The starting design is a nanobody directed at a histidine phosphatase family protein from Cellvibrionales. It sits across two patches: CDR1, CDR2 and a little framework cover a mostly helical surface, while an acidic stretch of CDR3 reaches toward a group of arginine and histidine side chains. All structures and binding outcomes here come from computation, not measurement.

Target sequence: MQDLMKQKLRNTYFAMRHGQSEANVAGIIASDPAIGCQQYGLTETGKQQVSTSVQNSSDLGNGVRIMSSDFLRTKETAEIVHSVLKAQNPVQYTKELRERFFGDLNGQSDQHYQDVWNLDQQNADHREYDVESANQVVVRASALIQQLEKQFTNEVFLLVAHGDVLQLLQTWFQNVPASQHRELPHLSTAEIRCLNN

Starting nanobody, numbered sequentially along the chain: QVQLVETGGGLVQAGGSLRLSCAASGNTSGIEILGWYRQAPGKQRELVAAISTDGYAVYADSVQGRFTISRDNAKNAVYLQMNSLTPEDTAVYFCNARVKRGDDDDLHDQYWGQGTQVTVSS

Predicted complex (target, then binder):
């Protein structure tokens, strides 16, 4: 059954990828919540990236509703955004925006992302290396959007999350298969992007 | 292409110090992260330390507080000061450069030096 709700969304959604993290500098995959919720926070560069990005945004004001992954790097990103915008609403944390789980590849070189992405293109349901499939990520991330659509109208949401989960969420907004997520424009660290325009 | 040349390895007694140096040459304009990895015989290569263009450093737990990475962006050089060395630090140490590929900050080309041997005697 087709979900027509994403074609007539009542709210505005912006994505924000966390700023540069200690995992980015180390060049490792940090997608295990048991570690990522406690470790690999933002670098000083990452904190500056986040401050600059939100200060340069003309689309976000103090009425924004911030939804964030509960990883340390996204928590730190969201709190900086909240402070800079003087947001009226507290940050809401959700597991639905967590980074894609990369299974056996956690703690290994980020060169292995390419191996997973190549397989995604062939089969968005694959779980090679015990990864969370691309389609599983789309299901949980879009479930958050559907929940927000039921509860709110005419609100502006900022979704603070990670590279793969946001890339995959873009496929849902654009109504394209999850297997095509690497064909969509890359989201840089601390970049803010409107999802439903 | 980026070429990396390590210097400074050698034999040192436990408790001693060494300073490794690595110079990058060639097409260095895109270097984002410089780092040091090490590989002991029969083990996999592991990260020792990495440092961003802005000077933010990360360290493996096993070397935290004993090793210091630094970089000189004008010279495209990276350094590793190794203090309080133990025999477990014995390895070939490799310089590494990660170069951003285009606009995608999740895609890097990696370049490696030839390695320099560090041997810590007890």
């Amino acid at each position: 059954m087709q979900d027509l709700m994403k074609q007539k969304l009542r709210n505005t959604y912006f994505a924000m990828r966390h700023g540069q993290s200690e995992a980015n500098v180390a060049g490792i995959i940090a997608s295990d919540p048991a570690i990522g919720c406690q470790q690999y926070g933002l670098t000083e560069t990452g904190k500056q990236q986040v401050s600059t990005s939100v200060q340069n945004s003309s689309d976000l004001g103090n009425g924004v509703r911030i939804m964030s992954s509960d990883f340390l790097r996204t928590k730190e990103t969201a709190e900086i955004v909240h402070s800079v915008l003087k947001a009226q609403n507290p940050v809401q944390y959700t597991k639905e925006l967590r980074e894609r789980f990369f299974g056996d590849l956690n703690g290994q070189s980020d060169q292995h992302y390419q191996d997973v992405w190549n397989l995604d293109q062939q089969n968005a349901d694959h779980r090679e290396y015990d990864v969370e499939s691309a389609n599983q990520v789309v299901v949980r991330a879009s479930a958050l959007i559907q929940q927000l659509e039921k509860q709110f109208t005419n609100e502006v949401f900022l979704l603070v999350a990670h590279g793969d989960v946001l890339q995959l969420l873009q496929t849902w907004f654009q109504n394209v298969p999850a297997s095509q997520h690497r064909e969509l424009p890359h989201l840089s660290t601390a970049e803010i992007r409107c999802l439903n325009n | 292409q980026v070429q990396l040349v390590e210097t400074g390895g050698g034999l040192v007694q436990a408790g001693g110090s060494l300073r490794l140096s690595c110079a990058a040459s060639g097409n260095t304009s895109g270097i984002e992260i410089l780092g040091w990895y090490r590989q002991a015989p029969g083990k996999q290569r592991e990260l020792v330390a990495a440092i961003s263009t802005d000077g933010y450093a990360v360290y493996a737990d096993s070397v935290q507080g004993r090793f210091t990475i630094s970089r000189d962006n004008a010279k495209n050089a990276v350094y590793l000061q190794m203090n309080s060395l133990t025999p477990e630090d014995t390895a070939v140490y490799f310089c590494n450069a990660r170069v951003k590929r285009g606009d995608d900050d999740d895609l890097h080309d990696q370049y490696w030096g030839q390695g320099t041997q560090v041997t810590v005697s007890s």

At the first patch, the nanobody's Ile33, Leu47, Ala50 and Val58 gather around target Val25 and Ala26, and its Arg98 hydrogen-bonds to the nearby target backbone. At the second, its Asp104 forms a salt bridge with target Arg182, while its Asp105 and Asp106 pair with target Arg17. Each step modifies the best design so far, the incumbent, and is judged against it.

The first step changes valine 58 to glycine and aspartate 104 to arginine, and is predicted to be severely damaging. No reliable pose emerges. Glycine removes the CDR2 side chain that rests on target Glu22, Val25 and Ala26, and arginine puts a positive charge where target Arg182 had a negative partner. Either could be responsible.

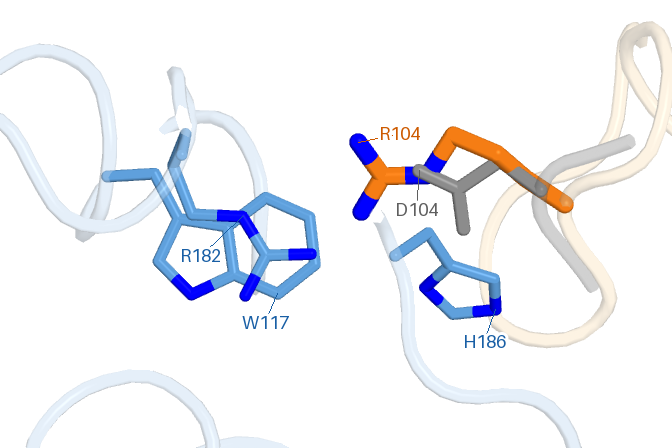
Aspartate 104 to arginine beside target Trp117, Arg182 and His186, with the old side chain gray, the new one orange and target residues blue. Throughout, dashed lines are the polar contacts of just the one model drawn; the discussion ignores those that don't recur across predictions.

Aspartate 105 to proline, in CDR3, is predicted to be advantageous and is carried forward. The salt bridge to target Arg17 and hydrogen bonds to His186 and Thr189 give way to simple packing against His186 and Ser188, and the nanobody's Leu107 gains contact with target Gln114. Proline may hold the loop in a useful shape, and the neighboring Asp106 still pairs with the arginine.

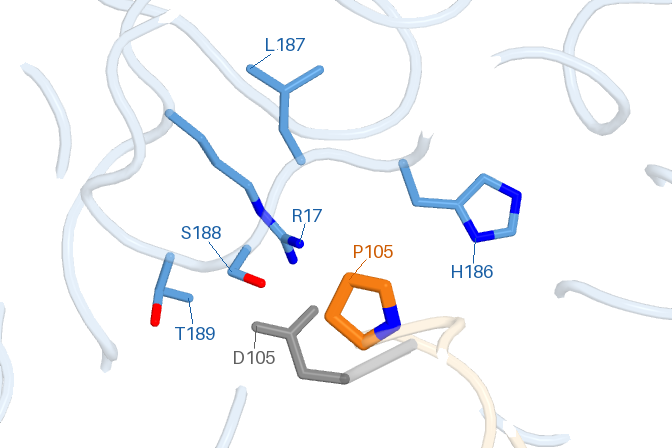
Aspartate 105 to proline, with target Arg17, His186, Ser188 and Thr189.

Changing aspartate 104 to phenylalanine gives what is expected to be a much weaker binder. The ring still lies against target His186, but the hydrogen bond to it and the salt bridge to Arg182 are gone. Packing alone seems a poor substitute for a polar partner here.

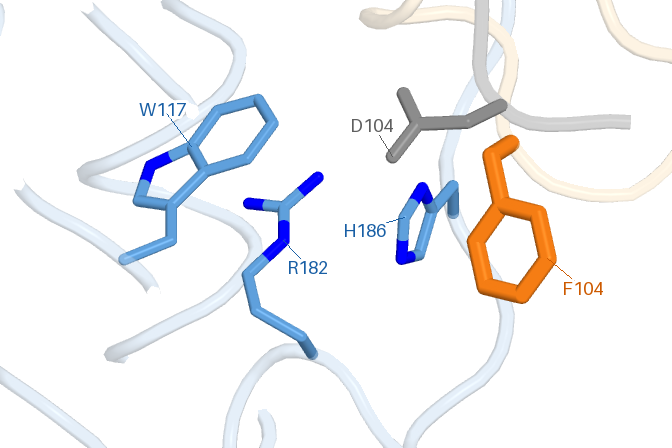
Aspartate 104 to phenylalanine, near target Trp117, Arg182 and His186.

Aspartate 106 to leucine is far inferior by the score. The model cannot place the nanobody with confidence. Leucine resembles aspartate in shape but is uncharged, so the likely cause is the loss of the remaining salt bridge to target Arg17.

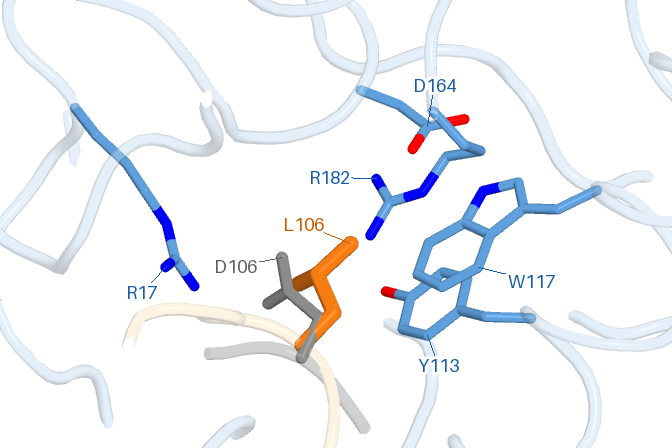
Aspartate 106 to leucine, with target Arg17, Trp117 and Arg182.

The next step combines isoleucine 33 to alanine, serine 52 to threonine and glutamine 110 to asparagine, and the result is inferior by the score. In CDR1, alanine hardly reaches target Val25, though the threonine in CDR2 now presses against it. The asparagine in CDR3 keeps contact with target Gln111. Several neighboring contacts shift too, so no single change can be blamed.

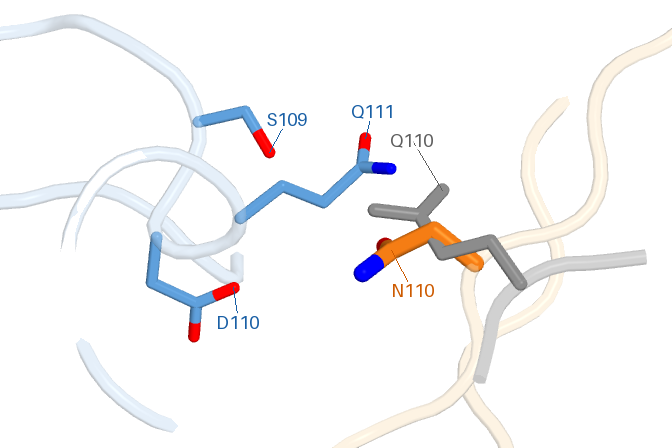
Glutamine 110 to asparagine, beside target Ser109, Asp110 and Gln111.

Arginine 101 to leucine is predicted to be damaging. This CDR3 arginine only grazes target Gln114, and leucine makes no lasting contact, so the interface offers little explanation.

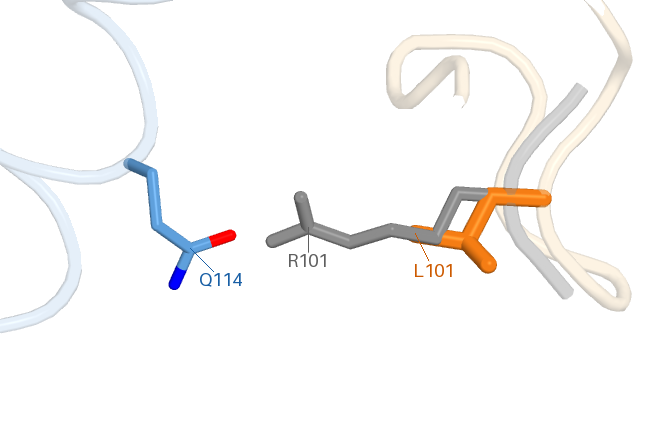
Arginine 101 to leucine, near target Gln114.

Together, tyrosine 56 to isoleucine, arginine 98 to alanine and aspartate 106 to leucine are expected to make a far weaker binder. There is no dependable pose. The changes remove the side chains that bond to target Glu22, the backbone of Asn24 and Val25, and Arg17. Leucine at 106 was very costly alone, so little can be learned about the other two.

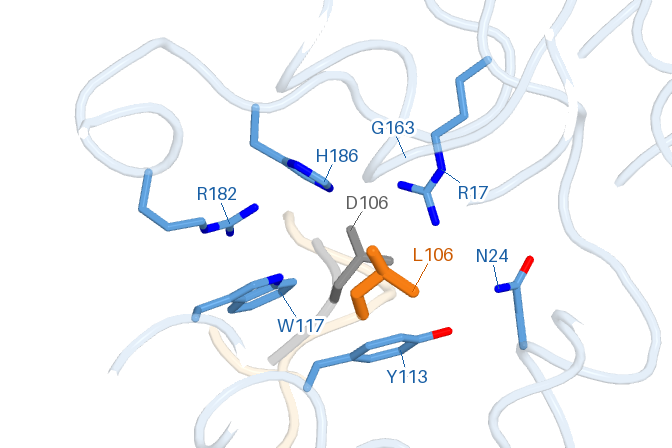
Aspartate 106 to leucine, with target Arg17, Tyr113, Arg182 and His186.

With alanine 50 to serine, aspartate 103 to serine and leucine 107 to methionine, the design is expected to be a weaker binder. Ser50 trades packing on target Val25 for a hydrogen bond to its backbone, position 103 stays peripheral, and methionine covers target Gln114 and Trp117 as leucine did. Meanwhile the nanobody's Arg98 and Asp104 lose hydrogen bonds to target Asn24 and His186 respectively, which may outweigh the new one.

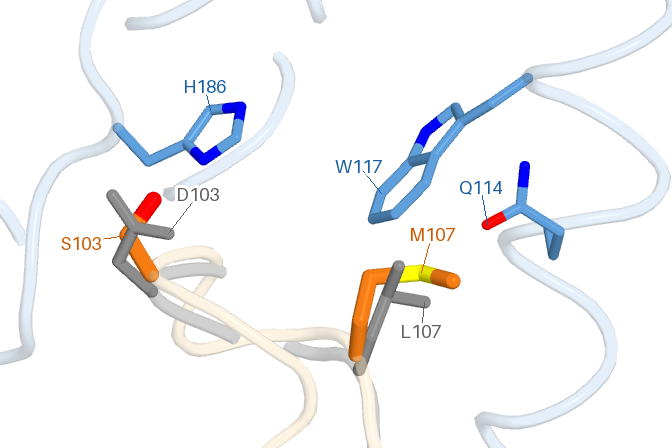
Leucine 107 to methionine and aspartate 103 to serine, with target Gln114, Trp117 and His186.

Pairing aspartate 103 to serine with proline 105 to threonine is predicted to be highly damaging. Ser103 only brushes target His186, while threonine adds hydrogen bonds to target Arg17 and the backbone of Leu187. Extra bonds need not help. Losing proline's rigidity could matter more, although the serine may share the blame.

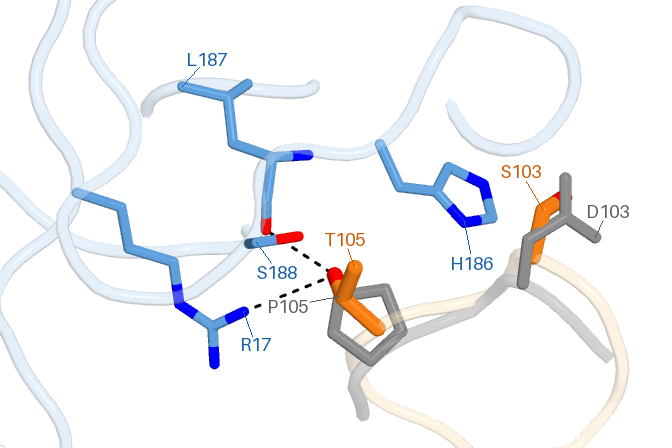
Proline 105 to threonine and aspartate 103 to serine, with target Arg17, His186, Leu187 and Ser188.

Aspartate 54 to serine, in CDR2, proves inferior by the score. Both side chains hydrogen-bond to target Thr45, so the local contacts do not explain it. Farther away, the nanobody's Arg98 loses its bond to the backbone of target Asn24.

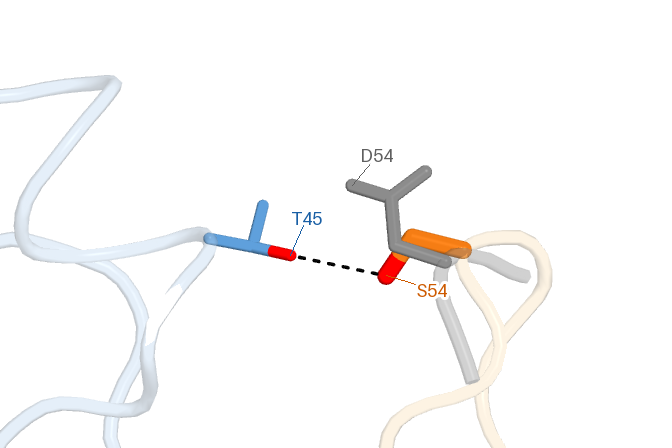
Aspartate 54 to serine, beside target Thr45.

Isoleucine 33 to histidine, proline 105 to leucine and aspartate 109 to arginine are jointly predicted to be very damaging. Histidine keeps the contact with target Val25, and position 109 has no stable partner before or after. Leucine gives up proline's packing on target His186 and scarcely meets Ser188. That fits a preference for proline without isolating it.

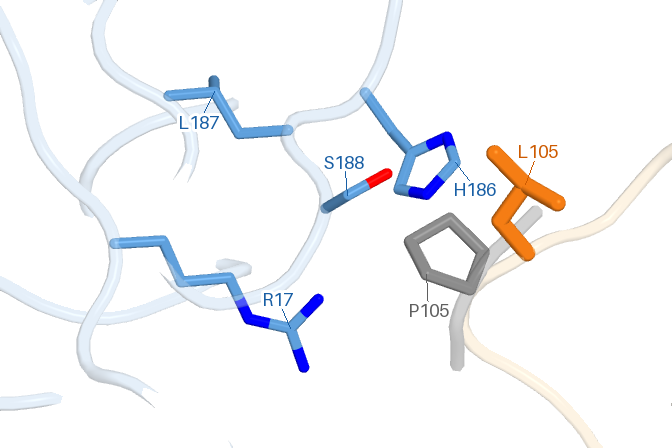
Proline 105 to leucine, with target Arg17, His186 and Ser188.

A much weaker binder is expected from arginine 98 to glycine with aspartate 106 to tyrosine. Tyrosine touches target Arg17, Trp117, Gly163, Arg182 and His186, but cannot form the salt bridge. Glycine abandons the bonds to the backbone of target Asn24 and Val25, and the nanobody's Leu47, Ala50 and Val58 lose packing at that patch. A bulky gain on one side may come at the expense of seating on the other.

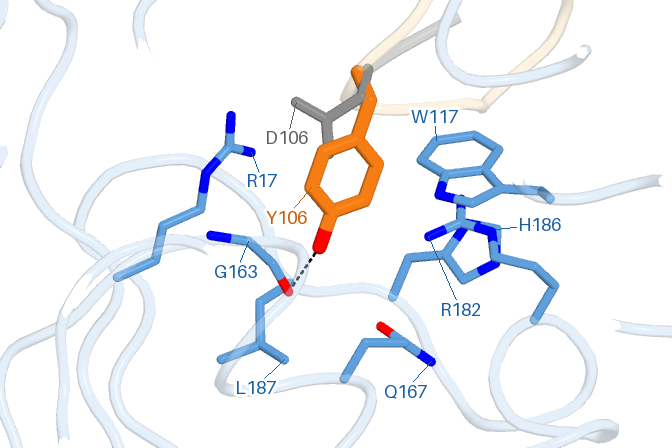
Aspartate 106 to tyrosine, among target Arg17, Trp117, Gly163, Arg182 and His186.

Tyrosine 56 to serine, aspartate 104 to histidine and glutamine 110 to leucine give a design that is superior by the score, and it becomes the incumbent. In CDR2, the small serine leaves target Glu22, keeps contact with Thr43, and hydrogen-bonds to both the side chain and backbone of Thr45. Histidine packs against target Trp117 and His186 and, unlike phenylalanine, hydrogen-bonds to Arg182 and His186. Leucine still rests on target Gln111. The gain belongs to the set, and comes even though the nanobody's Arg98 loses its bonds to the target backbone.

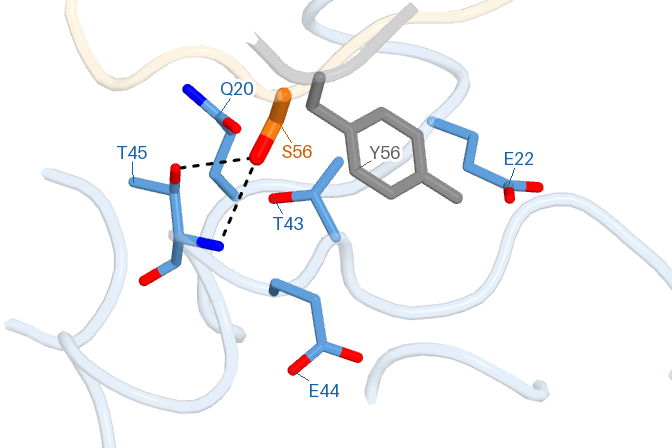
Tyrosine 56 to serine, with target Glu22, Thr43 and Thr45.

Isoleucine 33 to arginine plus alanine 50 to methionine is far inferior by the score. No convincing pose is found. Both positions face target Val25, and two long side chains, one of them charged, may crowd this small nonpolar contact.

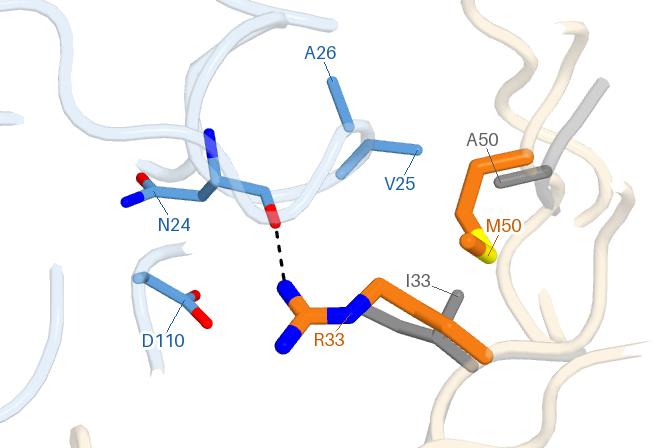
Isoleucine 33 to arginine and alanine 50 to methionine, near target Asn24, Val25 and Ala26.

Serine 52 to glycine is predicted to be strongly damaging. The serine only skims target Gln20, Val25 and Thr45, and glycine just Val25. However, the nanobody's Ser56 loses its bond to the backbone of target Thr45, and its His104 loses the bond to target Arg182. Perhaps serine supports the shape of CDR2, which a flexible glycine would loosen.

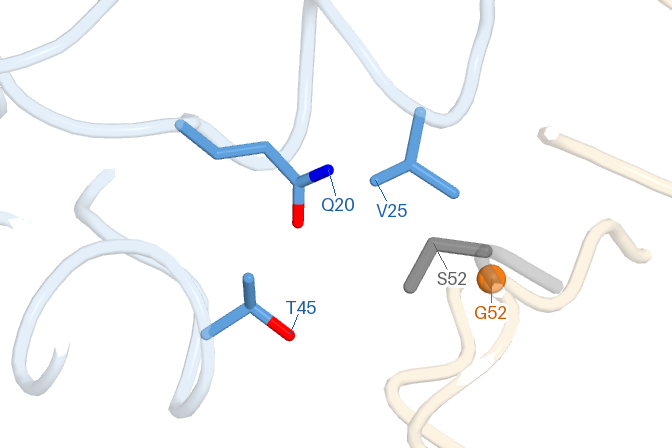
Serine 52 to glycine, with target Gln20, Val25 and Thr45.

Aspartate 54 to asparagine is predicted to be tolerated, with essentially no difference, and the incumbent stays. Both pack against target Thr45. Given the earlier result with serine, size and shape may matter more here than charge.

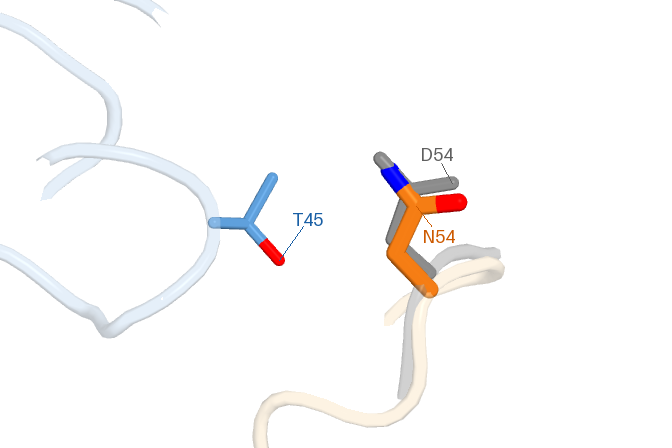
Aspartate 54 to asparagine, beside target Thr45.

Isoleucine 33 to tyrosine with histidine 104 to aspartate is expected to give a stronger binder, and both changes are kept. The tyrosine ring extends the packing from target Val25 to Asn24, and aspartate restores the salt bridge to target Arg182. The nanobody's Arg98 gives up a salt bridge to target Asp110 and regains its bonds to the backbone of Asn24 and Val25. Both patches plausibly benefit, but the two contributions cannot be separated.

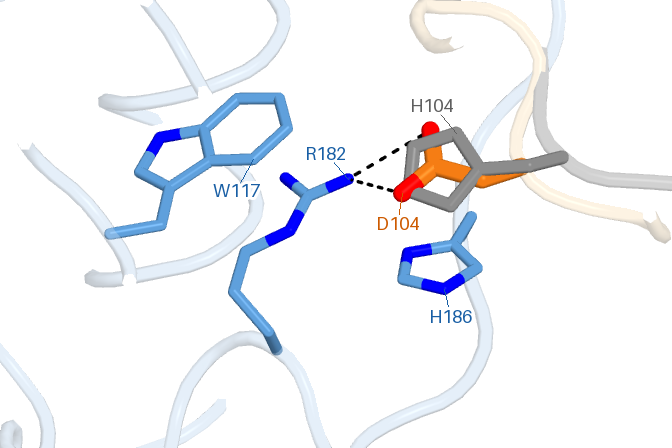
Histidine 104 to aspartate, with target Trp117, Arg182 and His186.

This design is the best overall, far superior to the start by the score, and its interface is modelled with confidence. It differs from the start by Tyr33, Ser56, Pro105 and Leu110.

Final nanobody: QVQLVETGGGLVQAGGSLRLSCAASGNTSGIEYLGWYRQAPGKQRELVAAISTDGSAVYADSVQGRFTISRDNAKNAVYLQMNSLTPEDTAVYFCNARVKRGDDPDLHDLYWGQGTQVTVSS

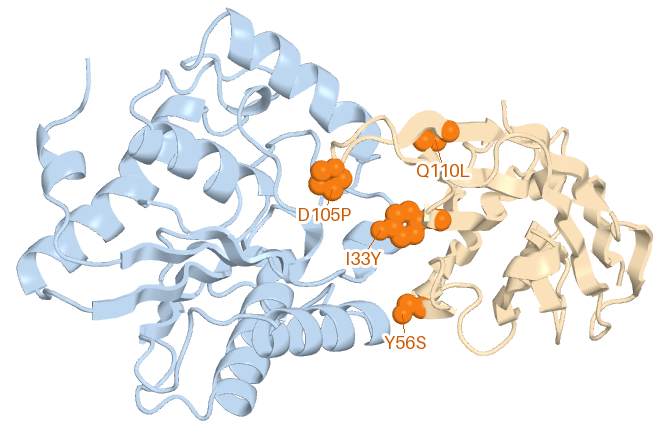
The final complex, with the target pale blue, the nanobody pale orange and the side chains that differ from the start as orange spheres.

The predictions favor a binder that gives the target's arginines polar partners. Aspartate at 106 pairs with target Arg17, and aspartate at 104 with Arg182, where histidine also appears workable. Between them, proline at 105 is preferred against target His186 and Ser188. Leucines at 107 and 110 lie along target Gln114, Trp117 and Gln111, though neither has its value isolated.

At the other patch, the favored arrangement surrounds target Asn24, Val25 and Ala26 with tyrosine at 33 and the compact nonpolar Leu47, Ala50 and Val58, while Arg98 bonds to the target backbone. Target Thr45 is met by serine at 56 and aspartate or asparagine at 54. The predictions argue against nonpolar side chains at 104 or 106, glycine at 52, serine at 54, and long side chains at both 33 and 50. They also favor keeping Ser52 and Arg101, even though these make little contact with the target.